Nanobody variants against a Torulaspora DNA repair methyltransferase

The binder covered an exposed loop of mostly hydrophobic residues, together with polar and charged residues on the helices, strand and loops around it. This surface belonged to the Torulaspora methylated-DNA--protein-cysteine methyltransferase, and the binder was a 126-residue nanobody. All structures and outcomes here came from computation, not from an assay.

Target sequence: MAEQLRYFVVKGKLTNAFLVVQNKTSRVVYLSLGRDEELQYRQARVDFDKLSAKTKVEYELNEREQDNKDLEAVAENVRKLMDDSAPIMVDYEYIFGTEFQKRVWSELEKVPSGQTVTYTTIAKNLGSPNATRAVGNAIGQNKLALIVPCHRCLPASGSTGGFRWGPVLKRKLVRQERFLKIR

Starting nanobody: EVQLLESGGGLVQAGDSLRLSCAASGRTDDIIAMGWFRQAPGKEREFVAAISWNDGRTYYADSVKGRFTISRDNAKNTVYLQMNSLKPEDTAIYYCAAVGAGYAGSVRSPVIYNYWGQGTQVTVSS

Structure prediction before any mutation:
């Protein structure tokens, strides 16, 4: 049976968010960052095709319908999260990821806005202190930008490190969150 | 510091209803969501229901949707869990939990809840 998904864009100050939600529940299952909606759609299609090959589930991505109050609420909450680093709840579900990847992403959920963590600390918290490269690879596979705050994980050196949506945006997100925390 | 105090647990028969309460005290102006988790013997703690402070939206585990209702009384900083059509599978210790300011994320994930109650036992006999 095909899983019915809806996609849409939320415009923001530093970037836009491309969202995919489950049609039945309005839970976010995919969130990417960027300003080119067509490219974001194509990248999402690639990611869902890979997921379909592994799960044997077909995923249908259709644009959201206008005047859906649940999706309007999701969009506004994502905008507040993205632009204001607001302490806001967004309902989501992991449909991507191995068990190890999900454990890494769960550790990232513990890092609040205005704080950062190192890859080494995440590896230590998972009981695998020598797994820093594997942790970095798992973080790079995150399909839920902002909600799972992979931008808050930095190398121990203090450099920016990698980010699925580019290091410039990562630096801007971290700087914005630190500025808003001071307020 | 936030303290959470659950009440309303007990022994009931299958098909019965029960209402849990959780009163928050202390620095309650920091709360952005409250919810209920439950833990059966030998199982992991699992999400039951939550309510978000900022927009009043409610969230439910699939296993309880349609049977349980979460609500709040903002004047008393209290949340309620109305549990209808109880089944033996609902037997567990029910924990109230709250998310404080500075966090954002999934209401369903226990890792972001930084305040927890002591738990109240709910037992549903057949």
């Amino acid at each position: 049976m095909a899983e019915q998904l809806r996609y849409f864009v939320v415009k923001g100050k530093l970037t836009n968010a491309f969202l995919v939600v489950q049609n039945k529940t309005s839970r976010v299952v995919y969130l990417s960052l960027g300003r080119d909606e067509e490219l974001q759609y194509r990248q999402a299609r690639v990611d869902f095709d890979k997921l379909s090959a592994k799960t044997k589930v077909e995923y249908e991505l259709n644009e959201r319908e206008q005047d859906n109050k649940d999706l309007e609420a999701v969009a506004e909450n994502v905008r507040k999260l993205m632009d204001d680093s607001a302490p806001i709840m967004v309902d989501y579900e992991y449909i991507f990821g191995t068990e190890f990847q999900k454990r890494v992403w769960s550790e990232l959920e513990k890092v609040p806005s205005g704080q950062t963590v190192t890859y080494t600390t995440i590896a230590k918290n998972l009981g695998s202190p020598n797994a820093t490269r594997a942790v970095g690879n798992a973080i790079g596979q995150n399909k839920l930008a902002l909600i799972v705050p992979c931008h808050r994980c930095l190398p121990a050196s203090g450099s920016t490190g990698g980010f699925r949506w580019g290091p410039v945006l990562k630096r801007k997100l971290v700087r914005q969150e630190r500025f808003l925390k001071i307020r | 510091e936030v303290q959470l105090l659950e009440s309303g647990g007990g022994l009931v028969q299958a098909g019965d209803s029960l209402r849990l309460s959780c009163a928050a005290s202390g620095r309650t102006d920091d709360i952005i969501a409250m919810g209920w988790f439950r833990q059966a013997p030998g199982k992991e703690r699992e999400f039951v229901a939550a309510i978000s402070w900022n927009d009043g939206r409610t969230y439910y585990a699939d296993s309880v949707k349609g049977r349980f209702t979460i609500s709040r009384d903002n004047a008393k900083n209290t949340v309620y869990l109305q549990m209808n059509s109880l089944k033996p599978e609902d037997t567990a210790i029910y924990y109230c939990a709250a998310v404080g300011a500075g966090y954002a994320g999934s209401v369903r994930s226990p890792v972001i809840y930084n305040y927890w109650g002591q738990g109240t036992q709910v037992t549903v006999s057949s």

Residues were numbered sequentially along each chain, without an antibody scheme. At the start, CDR1 lay against target P87 and M89, CDR2 reached target D70 and N77, and CDR3 ran along target M89 to Y92 and over to E109, K110 and P112. Each variant was made from, and compared with, the best design at that point, called the parent sequence.

Introducing V107P into the binder increased its predicted affinity for the target. In CDR3, valine had rested against target M89, and proline kept that contact while also reaching target D91. Its ring restricts the backbone and may have steadied the loop in a suitable shape. The mutation was carried forward.

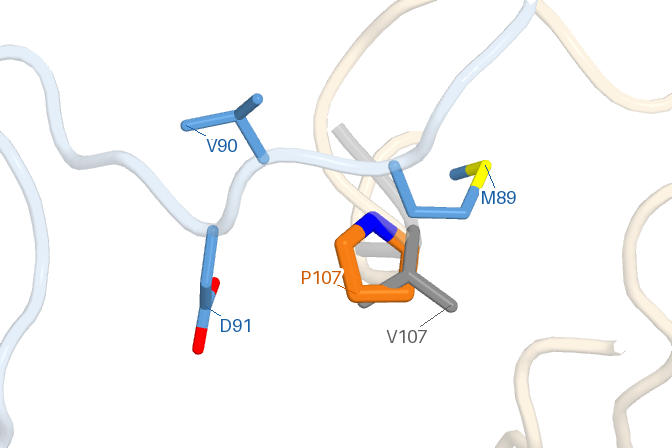
V107P beside target M89, V90 and D91, with the old side chain gray, the new one orange and target residues blue. In every panel, a dashed line is a polar contact in that particular model; some don't hold up in repeat predictions, and the text doesn't count them.

For the binder carrying I112F, the modelled association was disfavored relative to the parent sequence. This CDR3 isoleucine had leaned on target M89, whereas the phenylalanine variant could not be placed reliably. The aromatic ring may have been a poor match for the space.

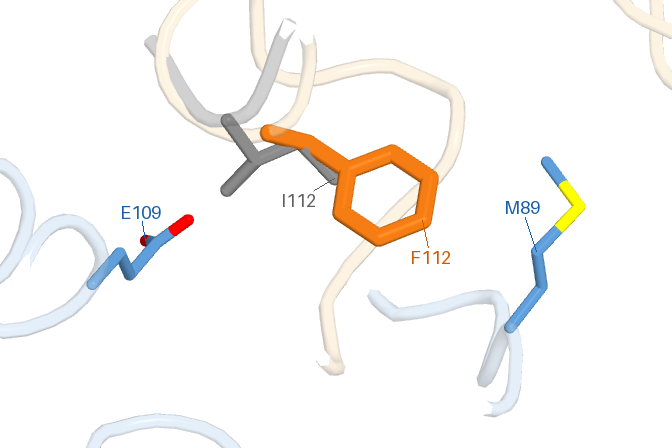
I112F with target M89 and E109.

Once S106M/V111H/I112V was introduced into CDR3, the predicted interaction weakened. Binder S106 had hydrogen-bonded to target D91 and touched Y92; methionine instead lay against target M89 and D91, with a backbone hydrogen bond to V90. Histidine at 111 kept target K110 but exchanged E109 for the target's own S106, bonding to its backbone. Position 112 shifted from target M89 to E109, and binder S109 lost its hydrogen bond to E109. The new contacts apparently did not repay the losses, though no single mutation could be blamed.

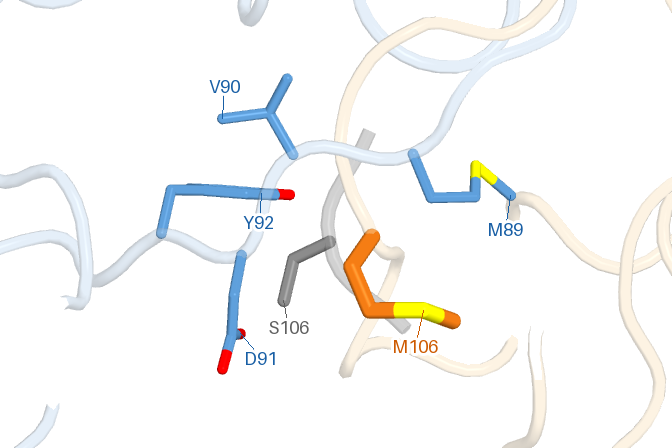
S106M with target M89, V90, D91 and Y92.

In our computational screen, G102R was predicted to strengthen binding. This CDR3 position kept its backbone hydrogen bond with target S113, and the new side chain reached target I182. The gain plausibly came from covering surface that glycine could not. G102R joined V107P in the parent sequence.

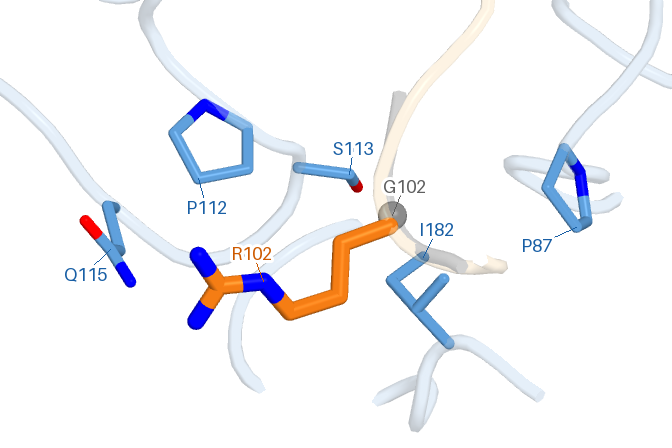
G102R with target P112, S113 and I182 among its neighbors.

Introducing P107R greatly decreased the predicted affinity. Proline had fitted against target M89 and D91, and with arginine no dependable binding geometry emerged. Despite the acidic D91 nearby, the site seemed to suit a compact residue better than a long, charged one.

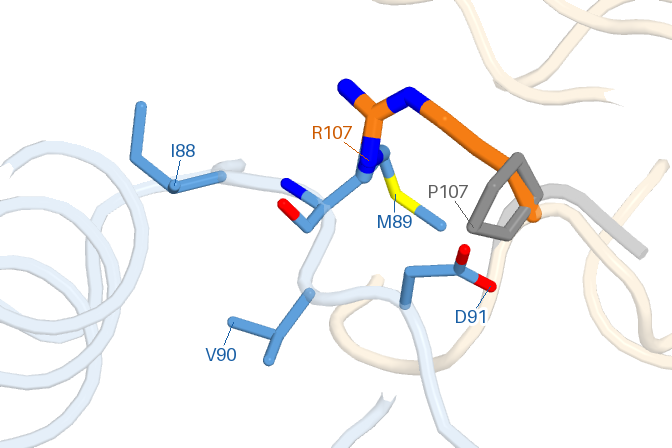
P107R with target I88, M89, V90 and D91.

With S106V, the computed association was strongly disfavored. The binder's serine had sat against target Y92, and the variant's position on the target was uncertain. Valine branches close to the backbone, which may have crowded the place where CDR3 ran alongside the target loop.

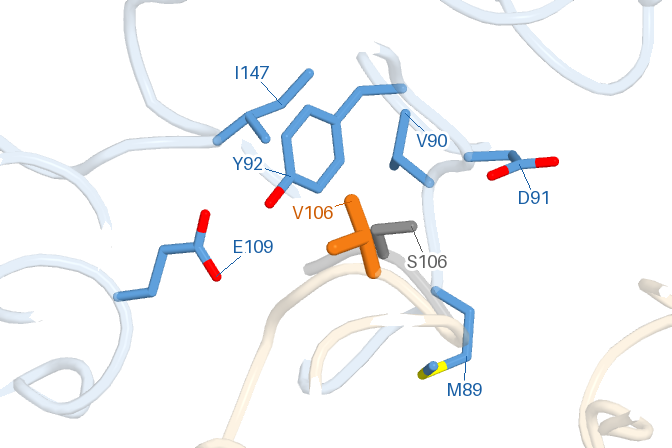
S106V with target M89 to Y92, E109 and I147.

Once A33M was introduced into CDR1, the modelled interaction weakened sharply. Methionine touched target M89 just as alanine had, but hydrogen bonds disappeared elsewhere, between binder D55 and target N77 and between the backbones of binder G105 and target I88. The longer side chain probably nudged the surfaces out of alignment.

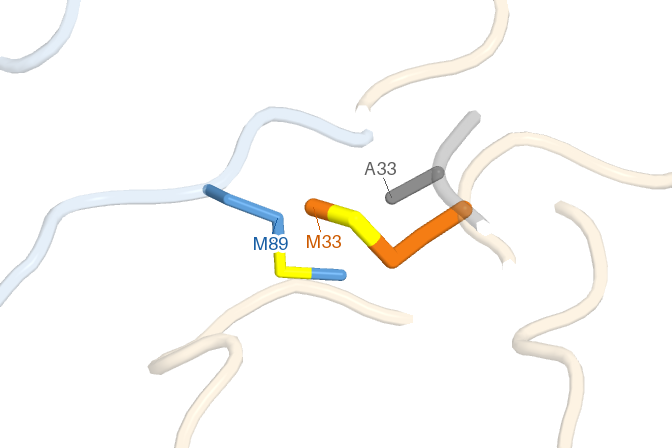
A33M with target M89.

S106L was predicted to weaken binding greatly. Serine's fit against target Y92 gave way to a complex with no trustworthy arrangement. As with valine, a branched hydrophobic side chain appeared hard to accommodate at this point in CDR3.

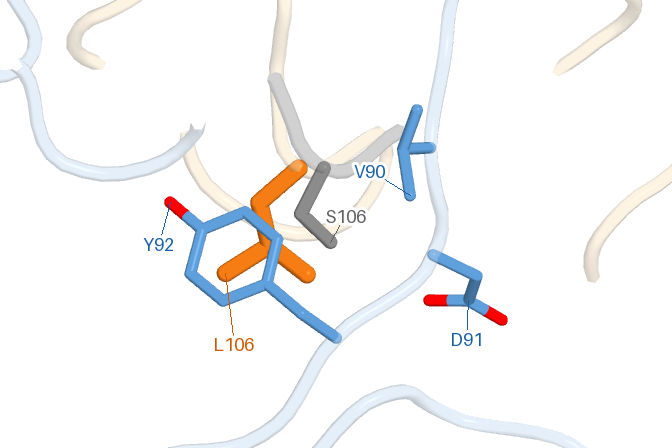
S106L with target V90, D91 and Y92.

Introducing I32L/P107R/I112V caused a large drop in expected affinity. In the parent sequence, CDR1 residue I32 touched target P87 and M89, binder P107 touched M89 and D91, and binder I112 touched M89 and E109. The variant thus altered several neighbors of the same target methionine, and its own contacts could not be assigned. P107R had been very damaging alone and may have been enough to explain the result.

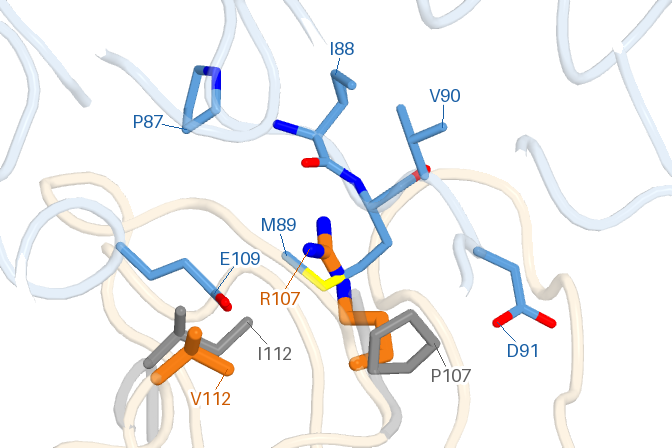
P107R and I112V laid onto the earlier design's pose, with target P87 to D91 and E109.

For the binder carrying N54K, the predicted association was disfavored. The CDR2 asparagine had nestled against target I88, while lysine only grazed P87 and I88. Binder D55 also lost its hydrogen bond to target N77, and binder V99 its contact with target M89. A long, charged side chain probably sat poorly on this hydrophobic stretch.

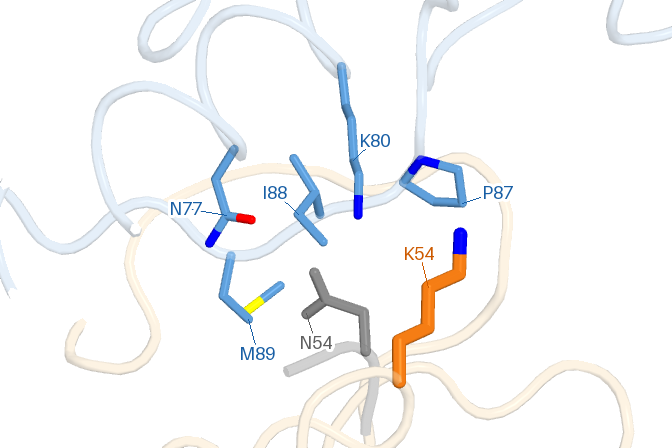
N54K with target N77, K80, P87, I88 and M89.

Once D30W/A104M/R108Y was introduced, the computed interaction became far weaker. D30 in CDR1 had made no lasting contact, while in CDR3, A104 had touched target P87 and R108 had formed a salt bridge with target D91. The variant had no reliable placement. Tyrosine cannot supply that salt bridge, but its effect could not be separated from the added bulk at the other positions.

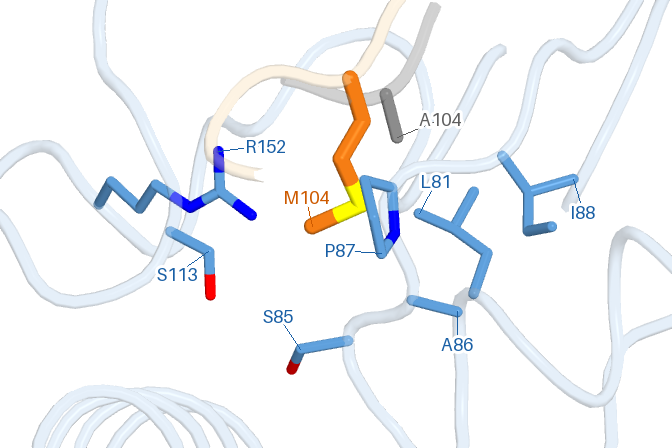
A104M with target L81, S85 to I88, S113 and R152.

The screen predicted much weaker binding for I112P. Isoleucine had spanned target M89 and E109, whereas proline only brushed M89. The backbone hydrogen bond from binder R102 to target S113 was lost, as was the bond from binder S109 to target E109, suggesting that proline here distorted CDR3 more widely.

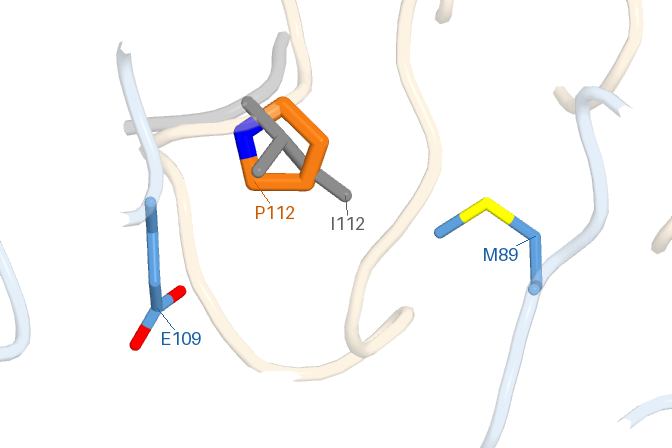
I112P with target M89 and E109.

Introducing R108K sharply decreased the predicted affinity. Arginine had lain against target D91 and formed a salt bridge with it, despite the like charge of target R27 close by. Lysine kept the charge, yet the binding geometry became uncertain. The reach and flat, hydrogen-bonding head of arginine probably mattered too.

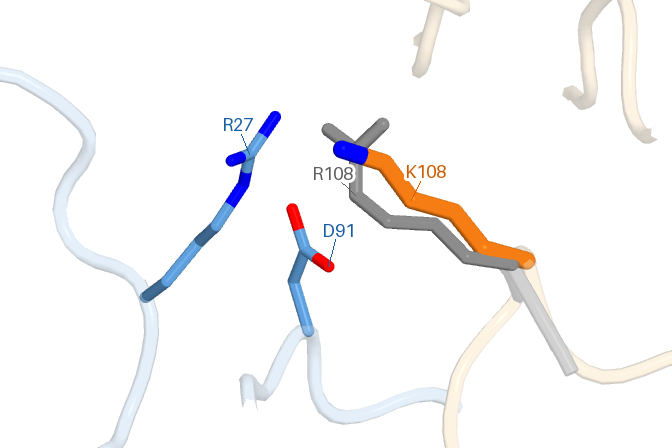
R108K with target R27 and D91.

With R108S, the modelled association was heavily disfavored. Serine removed the charge near target R27 but could not replace the salt bridge to target D91, and no convincing complex emerged. Any relief from repulsion seemed small beside that loss.

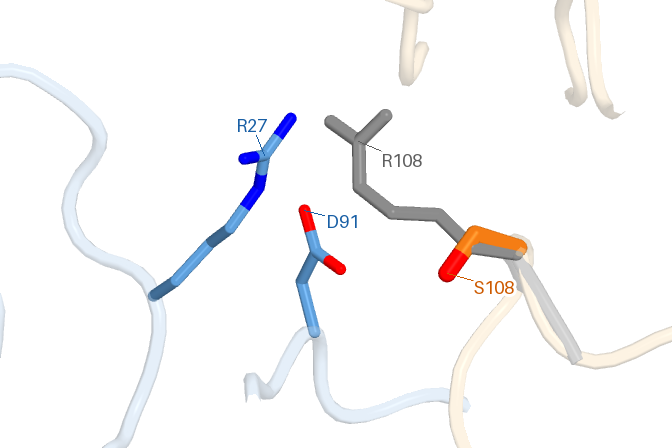
R108S with target R27 and D91.

Once A33Y was introduced, the predicted interaction weakened greatly. Alanine had tucked against target M89, and the tyrosine variant could not be positioned with confidence. Together with A33M, this suggested room for only a small side chain.

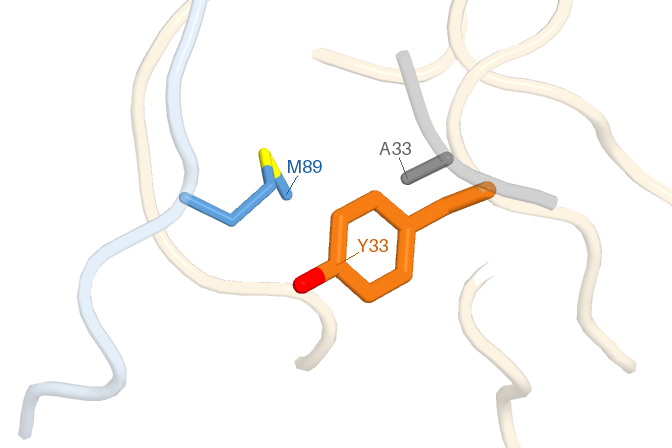
A33Y with target M89.

Y103K/A104T/S106G was predicted to strengthen binding. Within CDR3, lysine kept tyrosine's contact with target P112. Position 104 moved from target P87 to L81, and the threonine hydrogen-bonded to target R152. Glycine only skimmed target M89, V90 and Y92, where serine had rested on Y92. Binder V99 and I112 lost contact with target M89, and binder G105 lost its backbone bond to target I88. The new hydrogen bond and glycine's freedom may have let the loop settle better, but no mutation was tested alone. All three entered the parent sequence.

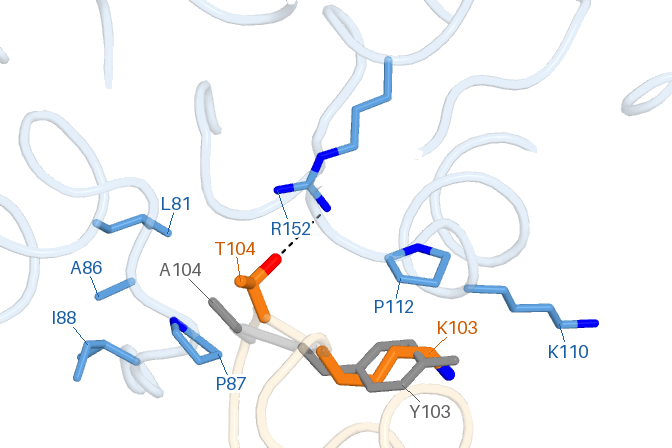
A104T and Y103K with target L81, P87, P112 and R152 among their neighbors.

Introducing R57N left the predicted affinity about the same. The CDR2 arginine had touched target A73, and asparagine made only a glancing contact with target N77. Arginine's initial salt bridge to target D70 was already absent from the parent sequence, which may explain why little was at stake. R57 was retained.

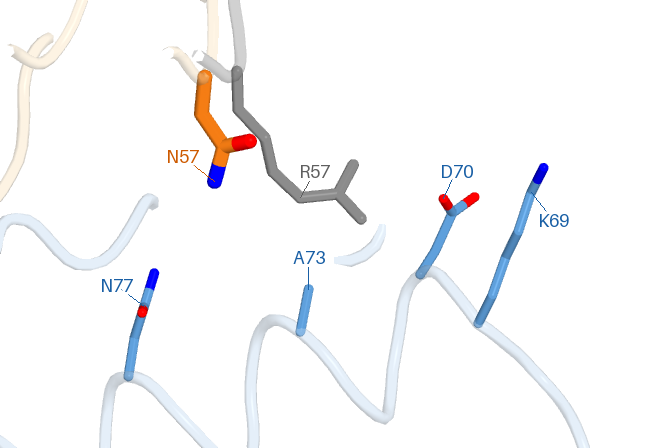
R57N with target K69, D70, A73 and N77.

For the binder carrying A33M/D55N/R102L, the computed association was strongly disfavored. Position 33 still touched target M89, but position 55 lost its hydrogen bond to target N77. Leucine at 102 kept the backbone bond to target S113 while giving up both the contact with target K181 and the like charge beside it. Binder I112 regained target M89, whereas binder R57 and K103 lost target A73 and P112, respectively. A33M, very harmful alone in an earlier parent sequence, was a likely contributor.

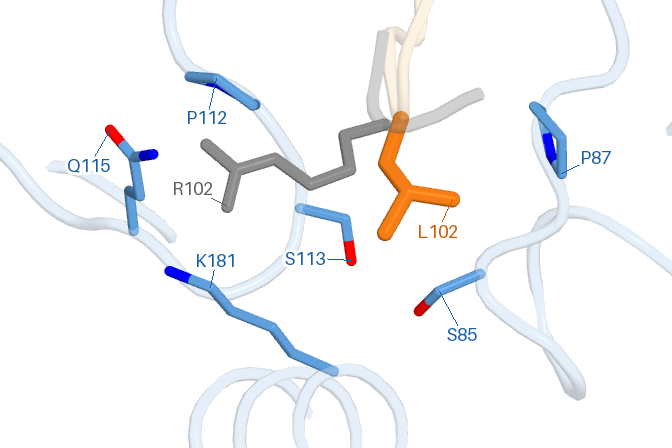
R102L with target P112, S113 and K181 among its neighbors.

The best design overall carried G102R/Y103K/A104T/S106G/V107P, all in CDR3. It was predicted to bind far better than the starting nanobody, with a confidently modelled interface.

Final nanobody: EVQLLESGGGLVQAGDSLRLSCAASGRTDDIIAMGWFRQAPGKEREFVAAISWNDGRTYYADSVKGRFTISRDNAKNTVYLQMNSLKPEDTAIYYCAAVGARKTGGPRSPVIYNYWGQGTQVTVSS

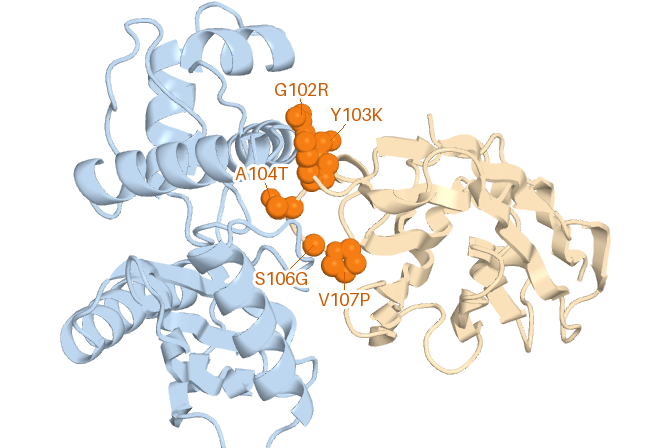
The whole final complex, with the target pale blue, the binder pale orange and side chains that differ from the start as orange spheres.

The predictions favored a binder whose CDR3 lay closely along target M89 to D91, with G105 bonding to the backbone of target V90, a compact proline at 107, and arginine specifically at 108 to pair with target D91. They also favored a small alanine at binder position 33 against target M89, and isoleucine at 112 beside target E109. Around this core, the best design hydrogen-bonded through D55, R102, T104 and S109 to target N77, S113, R152 and E109, respectively. Arginine at 102 helped by itself, while binder K103, T104 and G106 were supported only as a set, and position 57 tolerated asparagine. The predictions argued against bulk at binder position 33, lysine at 54, branched hydrophobic residues at 106, arginine at 107, even a conservative lysine at 108, and phenylalanine or proline at 112.